Designing a nanobody against a transposase zinc finger

The target was the zinc finger of an IS204/IS1001/IS1096/IS1165 transposase from Clostridia, and the site lay mostly on its beta strands. The binder was a nanobody of 113 residues.

Target sequence: MQINNNFIKKLLDLQDLDIIYFNVNNGIFNIFATSSNKQVYCPRCGHITNKVHDRRYQDYEHLPIWNLKTIISLEIKRYKCSCNPEHPFTETFNFIRKHQRRTIAYEKYIFTLAHKNTIQNVADIIGISHGACQRIYNFYAKDKLESLEPEPLTLLGIDDIANVKVIITIQ

Starting nanobody: EVQLVESGGGVVQPGGSLRLSCVASRITLSSSFMAWYRQTPGNQRDWLATIYGPNVTKYADSVKGRFTVSRDNAKNTVYLQMNSLRPEDTALYYCRDERSQYWGQGTLVTVSS

Structure prediction before any mutation:
């Protein structure tokens, strides 16, 4: 089997992504990608537009592939819509969060590691700052905390003891 | 500071060919994404082609099959070979370093009989 763009696309299994180019350079797996969508829905009016205003490239760290640090260099386009042509909007991707440097999959992996490790240990393992690791943990911990059943916690003043372990881990 | 200097523009008849050059300074082309754009009066700059690696290129549908982007890393130069030129290809042509977002000053191409 040849390792080509289609193989990499299947390996990543990320929605609406076309692979432009990839290489392995100095132990880093570099993947250059763009949206497979040629048109987008305007978030203001809901109509479809294919008018590209501009483009830029943003790097995102993804889960390691074959133990290689993996960087996705993503082409990100802004589009114009006739409903508000002076205010172009940025296309979105479901595998990244706005203003982040890592894919959602990598953030979730970091969160999973933090279930059995201190934030500092996870930060050291991953090679990120303690603050970045803490922010990732806090984001995903909020969703998990909201799914817990606090029935005994709402009945007693010591309910906080069960939640305190979760809150202390966050803090 | 990055500097990009386009050249090779001129007047050509429909069906003719031109080769544009973009000489870069203070960057290493082998690590950059270099692109060509064009602009007609009253319009935004339109993307035409990007070169990502020595043999990896991407083209706008309007020029695919007629235009070829290439680079010479030893000369720190990116080329745009334009064939089968049409009057609607008349524009000011720019090169751009896509990662730093620096533009050149442009070179004028006129296709007319």
């Amino acid at each position: 089997m040849q390792i080509n763009n289609n193989f990499i696309k299947k390996l990543l299994d990320l929605q609406d992504l076309d692979i432009i180019y990839f290489n392995v350079n100095n132990g880093i797996f570099n993947i250059f990608a763009t949206s497979s969508n040629k048109q987008v829905y305007c978030p203001r009016c809901g109509h479809i537009t294919n008018k590209v205003h501009d483009r830029r490239y943003q790097d995102y760290e993804h889960l390691p592939i074959w133990n290689l640090k993996t960087i996705i260099s993503l082409e990100i386009k802004r589009y114009k819509c006739s409903c508000n042509p002076e205010h172009p909007f940025t296309e979105t991707f479901n595998f990244i969060r706005k203003h982040q440097r890592r894919t959602i999959a990598y953030e979730k992996y970091i969160f999973t590691l933090a279930h059995k490790n201190t934030i500092q240990n996870v930060a050291d393992i991953i090679g990120i700052s303690h603050g970045a690791c803490q922010r990732i943990y806090n984001f995903y911990a909020k969703d998990k905390l909201e799914s817990l059943e606090p029935e005994p916690l709402t009945l007693l003043g010591i309910d906080d003891i069960a939640n305190v372990k979760v809150i202390i881990t966050i803090q | 500071e990055v500097q990009l200097v386009e050249s090779g523009g001129g007047v050509v008849q429909p069906g003719g060919s031109l080769r544009l050059s973009c000489v870069a300074s203070r960057i290493t082309l082998s690590s950059s994404f270099m692109a060509w754009y064009r602009q007609t009066p009253g319009n935004q700059r339109d993307w035409l082609a990007t070169i990502y690696g020595p043999n990896v290129t991407k083209y706008a549908d309007s020029v695919k099959g007629r235009f070829t982007v290439s680079r010479d890393n030893a000369k720190n130069t990116v080329y745009l070979q334009m064939n089968s030129l049409r009057p609607e290809d008349t524009a000011l042509y720019y090169c751009r370093d896509e990662r730093s977002q620096y533009w050149g000053q442009g070179t004028l191409v006129t296709v007319s009989s």

The target's strands presented the hydrophobic and aromatic side chains of I20, Y21, F32 and Y57, along with polar and charged ones such as N23, H53, R55, D59, S73 and E75. Its V52 and K80 lay in loops. Residues are numbered sequentially along each chain, not by an antibody scheme, and CDR1 to CDR3 are the nanobody's variable loops. All structures and effects on binding here are computed estimates, presumably reasonable but never measured.

The first step, E98M in CDR3, was predicted to be very harmful to binding. The glutamate had rested against the target's Y57, but with methionine the nanobody could not be placed reliably, leaving no contacts to explain the loss. The starting design was kept.

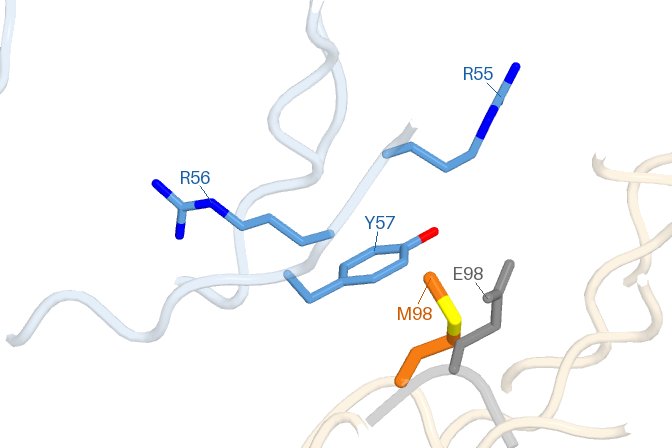
E98M beside target R55, R56 and Y57, with the old side chain gray, the new one orange and target residues blue. Dashes in these pictures mark polar contacts in a single prediction; a bond that most other predictions lack is treated as absent in the text.

Predicted affinity after G53P, in CDR2, was reduced. The glycine had made no lasting contact, whereas proline leaned on the target's Y21, and the binder's Y52 gained a hydrogen bond to target E75. These gains did not account for the decline, and the change was dropped.

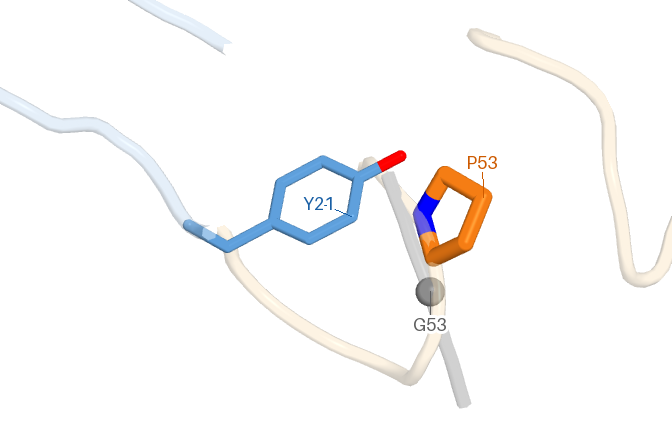
G53P beside target Y21.

Relative to the starting design, Y52F in CDR2 did not appreciably alter the modelled association. Removing the hydroxyl cost a hydrogen bond to target Y57, while the ring added target Y21 and F32 to its contacts with I20 and Y57. Loss and gain may have cancelled, and tyrosine stayed.

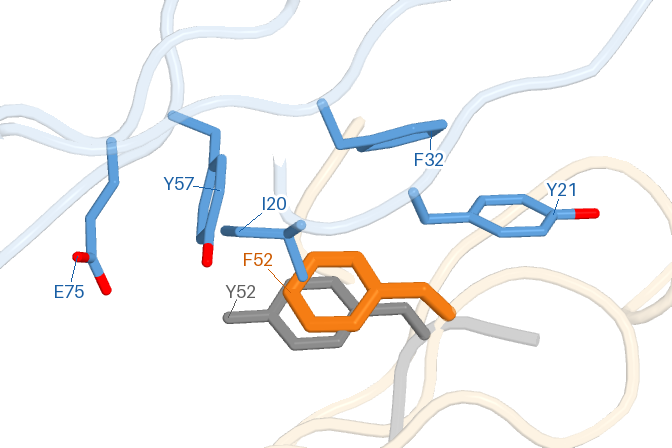
Y52F among target I20, Y21, F32, Y57 and E75.

The next step combined F33I in CDR1 with G53P and E98M, and its computed effect was to strengthen binding. Isoleucine kept the phenylalanine's contacts with target F32 and Y57, and proline now also met F32. Methionine lay against target R55 as well as Y57, and its backbone hydrogen-bonded to that of Y57, as neighbouring strands do. The binder's R99 gained contact with target Y57 and a hydrogen bond to S73, while its V56 left target I20.

Two of these changes had been unfavorable alone. Perhaps the smaller residue at binder position 33 let the loops settle differently, but no single change could be credited. All three were carried forward in the best design so far.

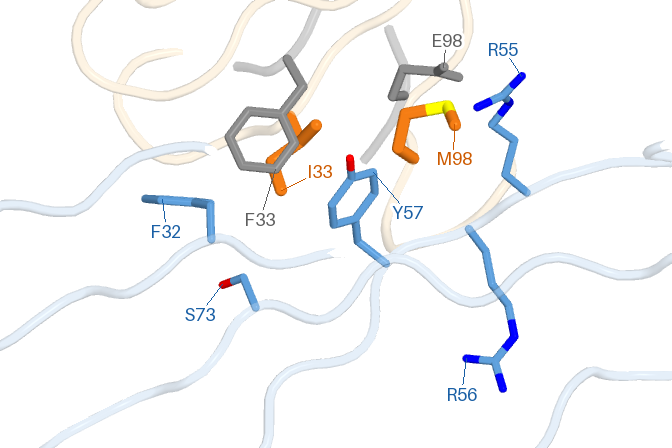
F33I and E98M with target F32, R55, R56, Y57 and S73.

Once S100T was made in CDR3, the predicted interaction stayed much as in the best design so far. Neither serine nor threonine touched the target consistently, so the extra methyl group presumably had nothing to act on. Serine was retained.

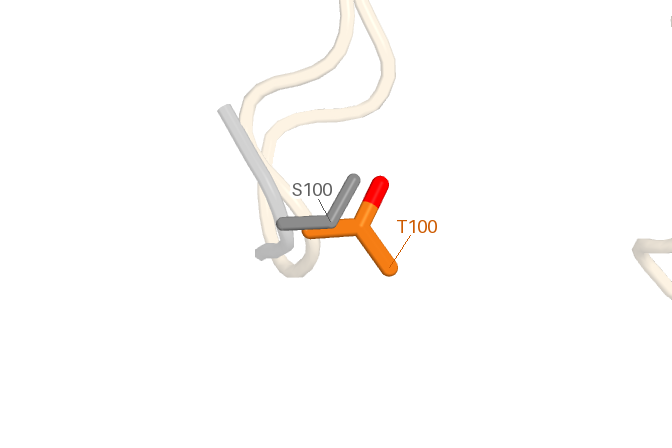
S100T, with no target residue near enough to draw.

Y52F, tried on this newer background, left the binder's predicted hold tighter. The tyrosine had touched target I20, F32 and Y57 and hydrogen-bonded to Y57. Phenylalanine gave up that bond, kept the packing and reached target Y21. Since the same swap had been neutral earlier, the value of a wholly nonpolar ring seemed to depend on its neighbours. Y52F joined the best design so far.

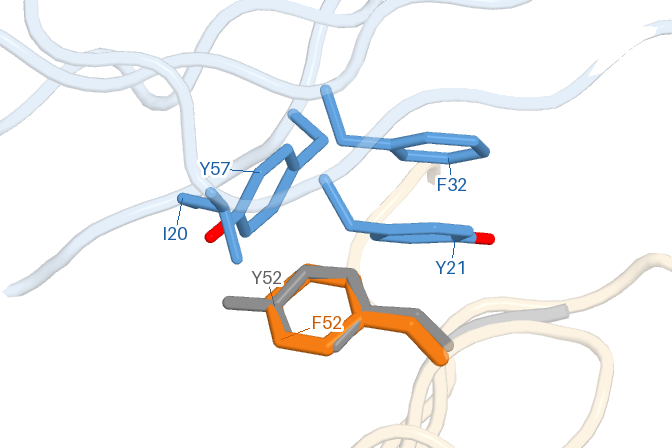
Y52F among target I20, Y21, F32 and Y57.

Together, I33L in CDR1, V56L in CDR2 and M98D in CDR3 were very harmful to modelled binding. The binder's L33 still met target F32 and Y57, and its L56 touched target I20 as well as Y21. Aspartate kept the backbone bond to target Y57 but lost methionine's packing against R55, and the binder's R99 came off Y57. A short, charged side chain may have been a poor substitute for methionine, though the blame could not be divided. The set was discarded.

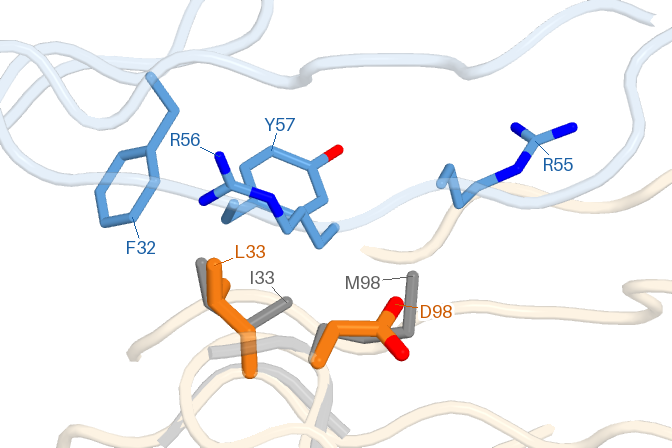
M98D and I33L with target F32, R55, R56 and Y57.

Expected affinity after M98L alone was reduced. Leucine preserved the packing and backbone bond with target Y57 but no longer lay against R55, and a new contact between binder Q101 and target R56 did not compensate. Methionine's longer, unbranched chain probably fitted better along the hydrocarbon part of R55, and it was kept.

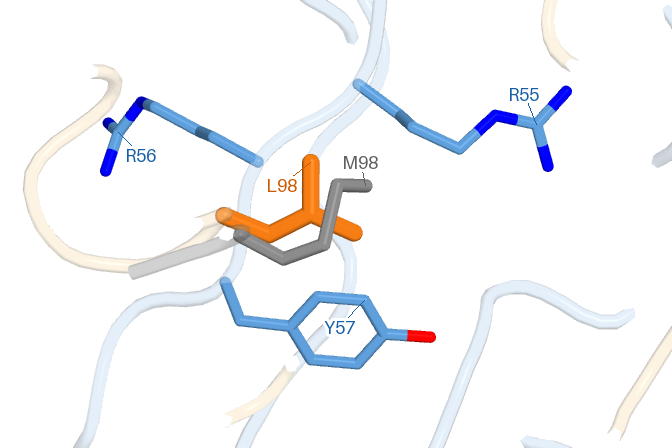
M98L beside target R55, R56 and Y57.

Relative to the best design so far, I33T in CDR1 greatly weakened the predicted association. Isoleucine had sat against the rings of target F32 and Y57, and the threonine variant yielded no trustworthy complex. A smaller side chain bearing a hydroxyl plausibly suited that aromatic surface poorly. Isoleucine stayed.

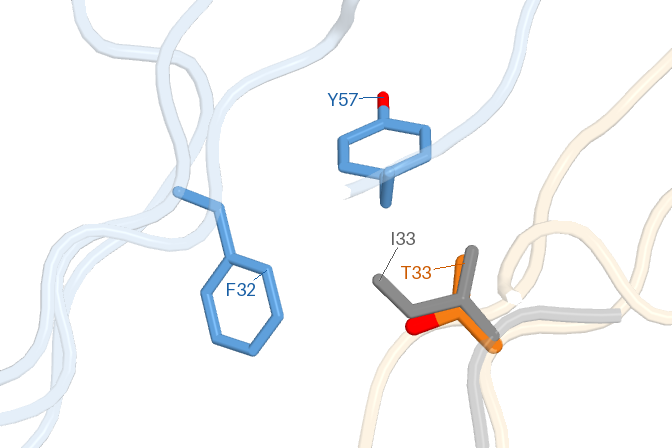
I33T beside target F32 and Y57.

The computed effect of P53I in CDR2 was to weaken binding sharply. Both residues made a backbone hydrogen bond to target Y21, but only proline rested on target F32. Its compact ring, which also restricts the backbone, may have shaped the loop in a way isoleucine could not. The change was rejected.

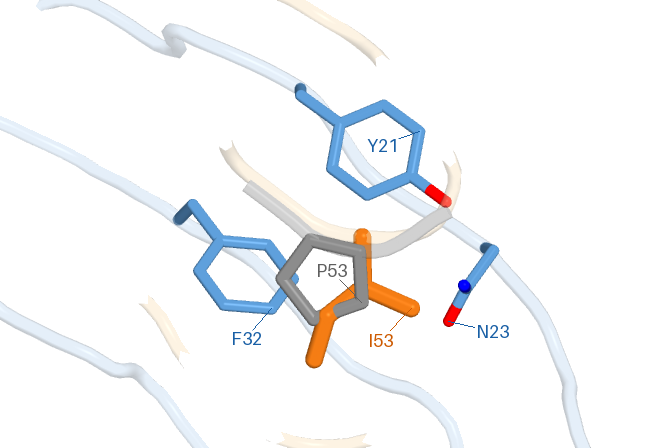
P53I with target Y21, N23 and F32.

Once F52L was made in CDR2, the modelled interaction was roughly preserved. Leucine held on to target I20, F32 and Y57 but lost Y21, which the binder's P54 now touched. Among other shifts, binder K58 formed a salt bridge with target E75, and binder R99 left target Y57. An aromatic ring thus seemed dispensable here, but leucine offered no advantage and phenylalanine remained.

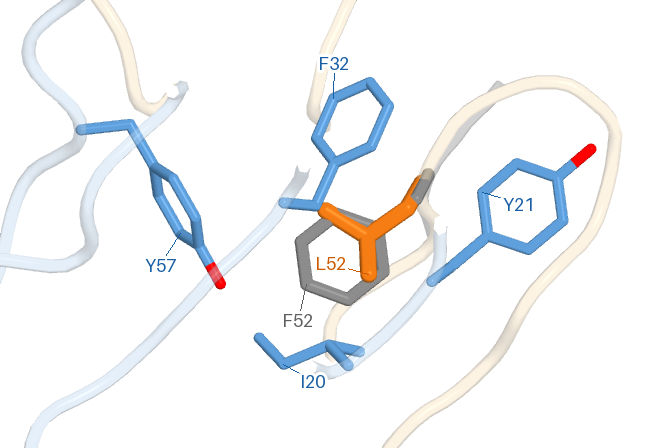
F52L among target I20, Y21, F32 and Y57.

I33H in CDR1 left the predicted hold far looser than in the best design so far. Where isoleucine had met target F32 and Y57, histidine gave no dependable arrangement to inspect. Like the threonine result, this suggested that the position tolerated polar groups badly, and the change was dropped.

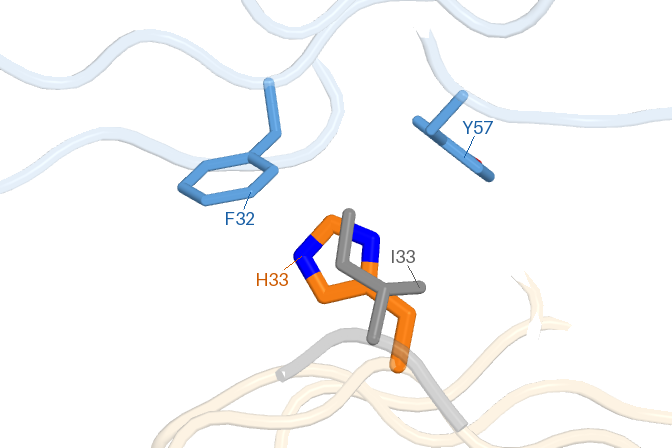
I33H beside target F32 and Y57.

For predicted binding, K58I in CDR2 was essentially inconsequential. Lysine only grazed target I20, and isoleucine did no more. Added hydrophobicity apparently bought nothing without closer contact, so lysine was kept.

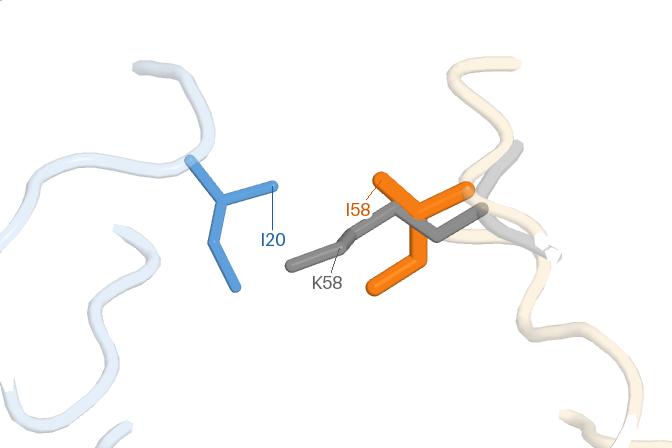
K58I near target I20.

Computed affinity after R96W, in CDR3, was greatly reduced. The arginine had donated a hydrogen bond to the backbone of target R55, and with tryptophan the binder's position became uncertain. A bulky, rigid ring probably could not stand in for that slender side chain and its polar tip. Arginine stayed.

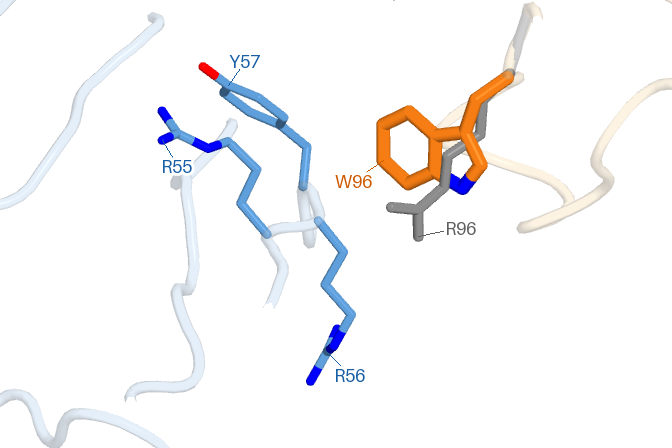
R96W laid onto the earlier design's pose, with target R55, R56 and Y57.

Relative to the best design so far, I33T, K58R and R96K, one in each CDR, greatly weakened the modelled association. Threonine touched target Y57 but lost F32, arginine made fuller contact with target I20, and lysine kept the bond to the backbone of target R55. Binder P53 also left target F32, and framework Q44 lost its hydrogen bond to target K80. I33T had been very damaging alone and might have sufficed here, so the other changes could not be judged. None was kept.

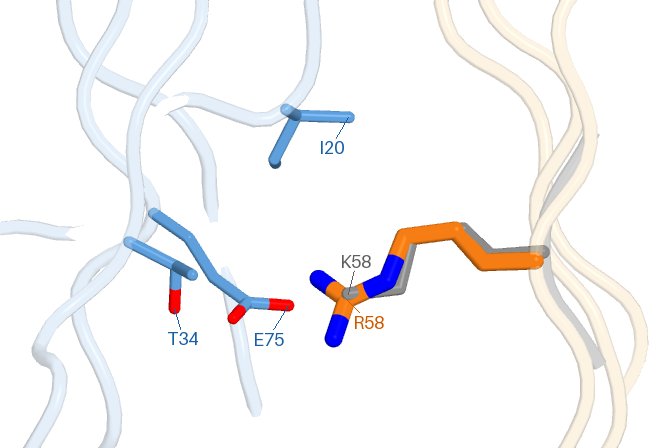
K58R with target I20, T34 and E75.

What P53L in CDR2 did to predicted binding was weaken it severely. Like isoleucine, leucine retained the backbone bond to target Y21 and lost the contact with F32. The repeated pattern suggested that proline's shape mattered more than hydrophobicity alone, and proline remained.

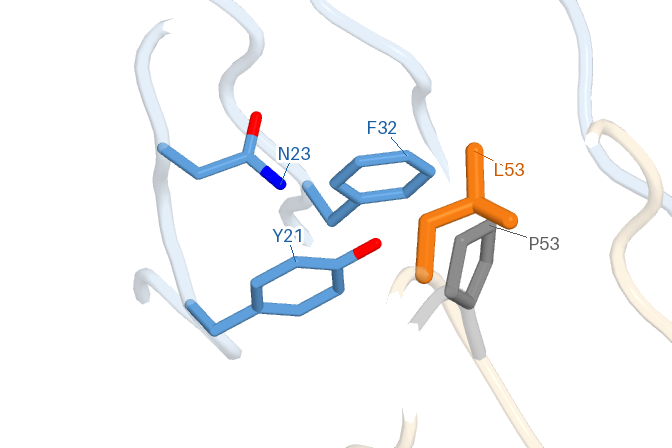
P53L with target Y21, N23 and F32.

Once P53I in CDR2 was combined with R96D and R99S in CDR3, the expected interaction was badly undermined. No reliable complex emerged. The binder's R99 had lain against target Y57 and D59, with a salt bridge to D59 and a hydrogen bond to S73, a network that serine was unlikely to span. However, the step also removed the proline on target F32 and the arginine bonded to target R55, so the cost of R99S itself was unknown. The set was discarded.

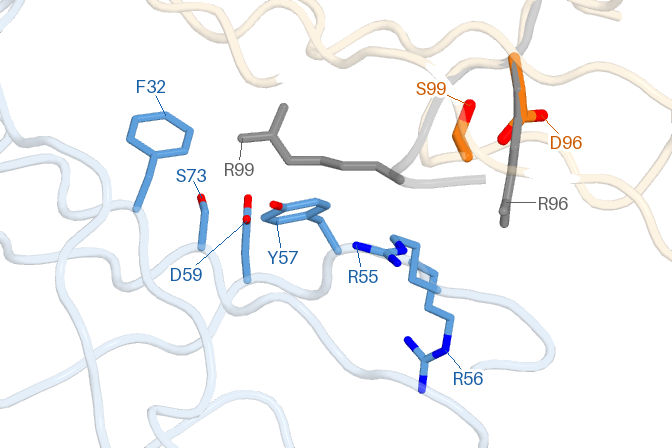
R99S and R96D laid onto the earlier design's pose, with target F32, R55, R56, Y57, D59 and S73.

P54D in CDR2 left the binder's predicted hold tighter than in the best design so far. Proline had only brushed target Y21 and N23, whereas aspartate hydrogen-bonded to both and rested against Y21. The binder's K58 also settled onto target I20. A carboxylate can accept hydrogen bonds from a tyrosine hydroxyl and an asparagine amide, which probably explained the fit. The change was carried forward.

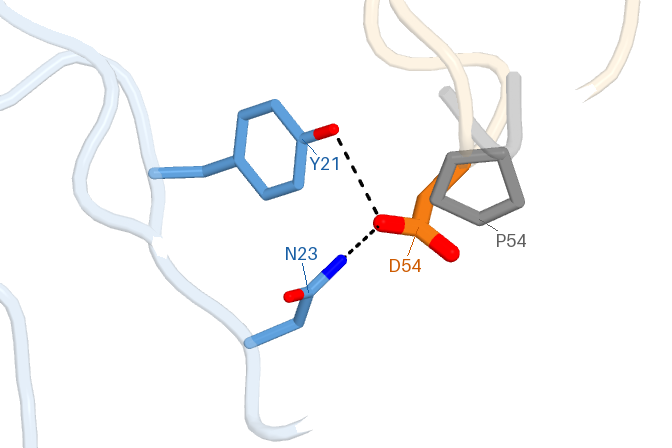
P54D beside target Y21 and N23.

The best design overall carried F33I, Y52F, G53P, P54D and E98M. It was predicted to bind far better than the starting nanobody, and its interface was modelled with confidence.

Final nanobody: EVQLVESGGGVVQPGGSLRLSCVASRITLSSSIMAWYRQTPGNQRDWLATIFPDNVTKYADSVKGRFTVSRDNAKNTVYLQMNSLRPEDTALYYCRDMRSQYWGQGTLVTVSS

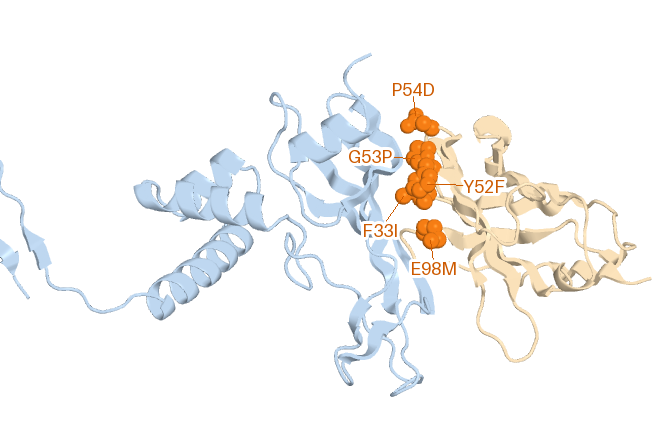
The whole final complex, with the target pale blue, the binder pale orange and the side chains that differ from the start as orange spheres.

The predictions favored a binder that covered the target's I20, Y21, F32 and Y57 with well-fitted nonpolar side chains: isoleucine at binder position 33, phenylalanine or leucine at 52, and proline at 53. Beside this patch, they favored aspartate at binder position 54 for hydrogen bonds to target Y21 and N23. At binder position 98 they preferred methionine, lying along target R55 with its backbone paired to Y57. The binder's I33, P53 and M98 were favored as a set, since the latter two had each been harmful alone.

Polar contacts completed the modelled interface. Binder R96 bonded to the backbone of target R55, binder R99 to target D59 and S73, and framework Q44 to target V52, H53 and K80, while framework W47 rested on target R55. Of these binder residues, only R96 was changed on its own. Binder positions 58 and 100 were indifferent to the single changes tried. The predictions argued against polar residues at binder position 33, branched replacements for proline at 53, side chains at 98 that fell short of target R55, and a bulky ring at 96.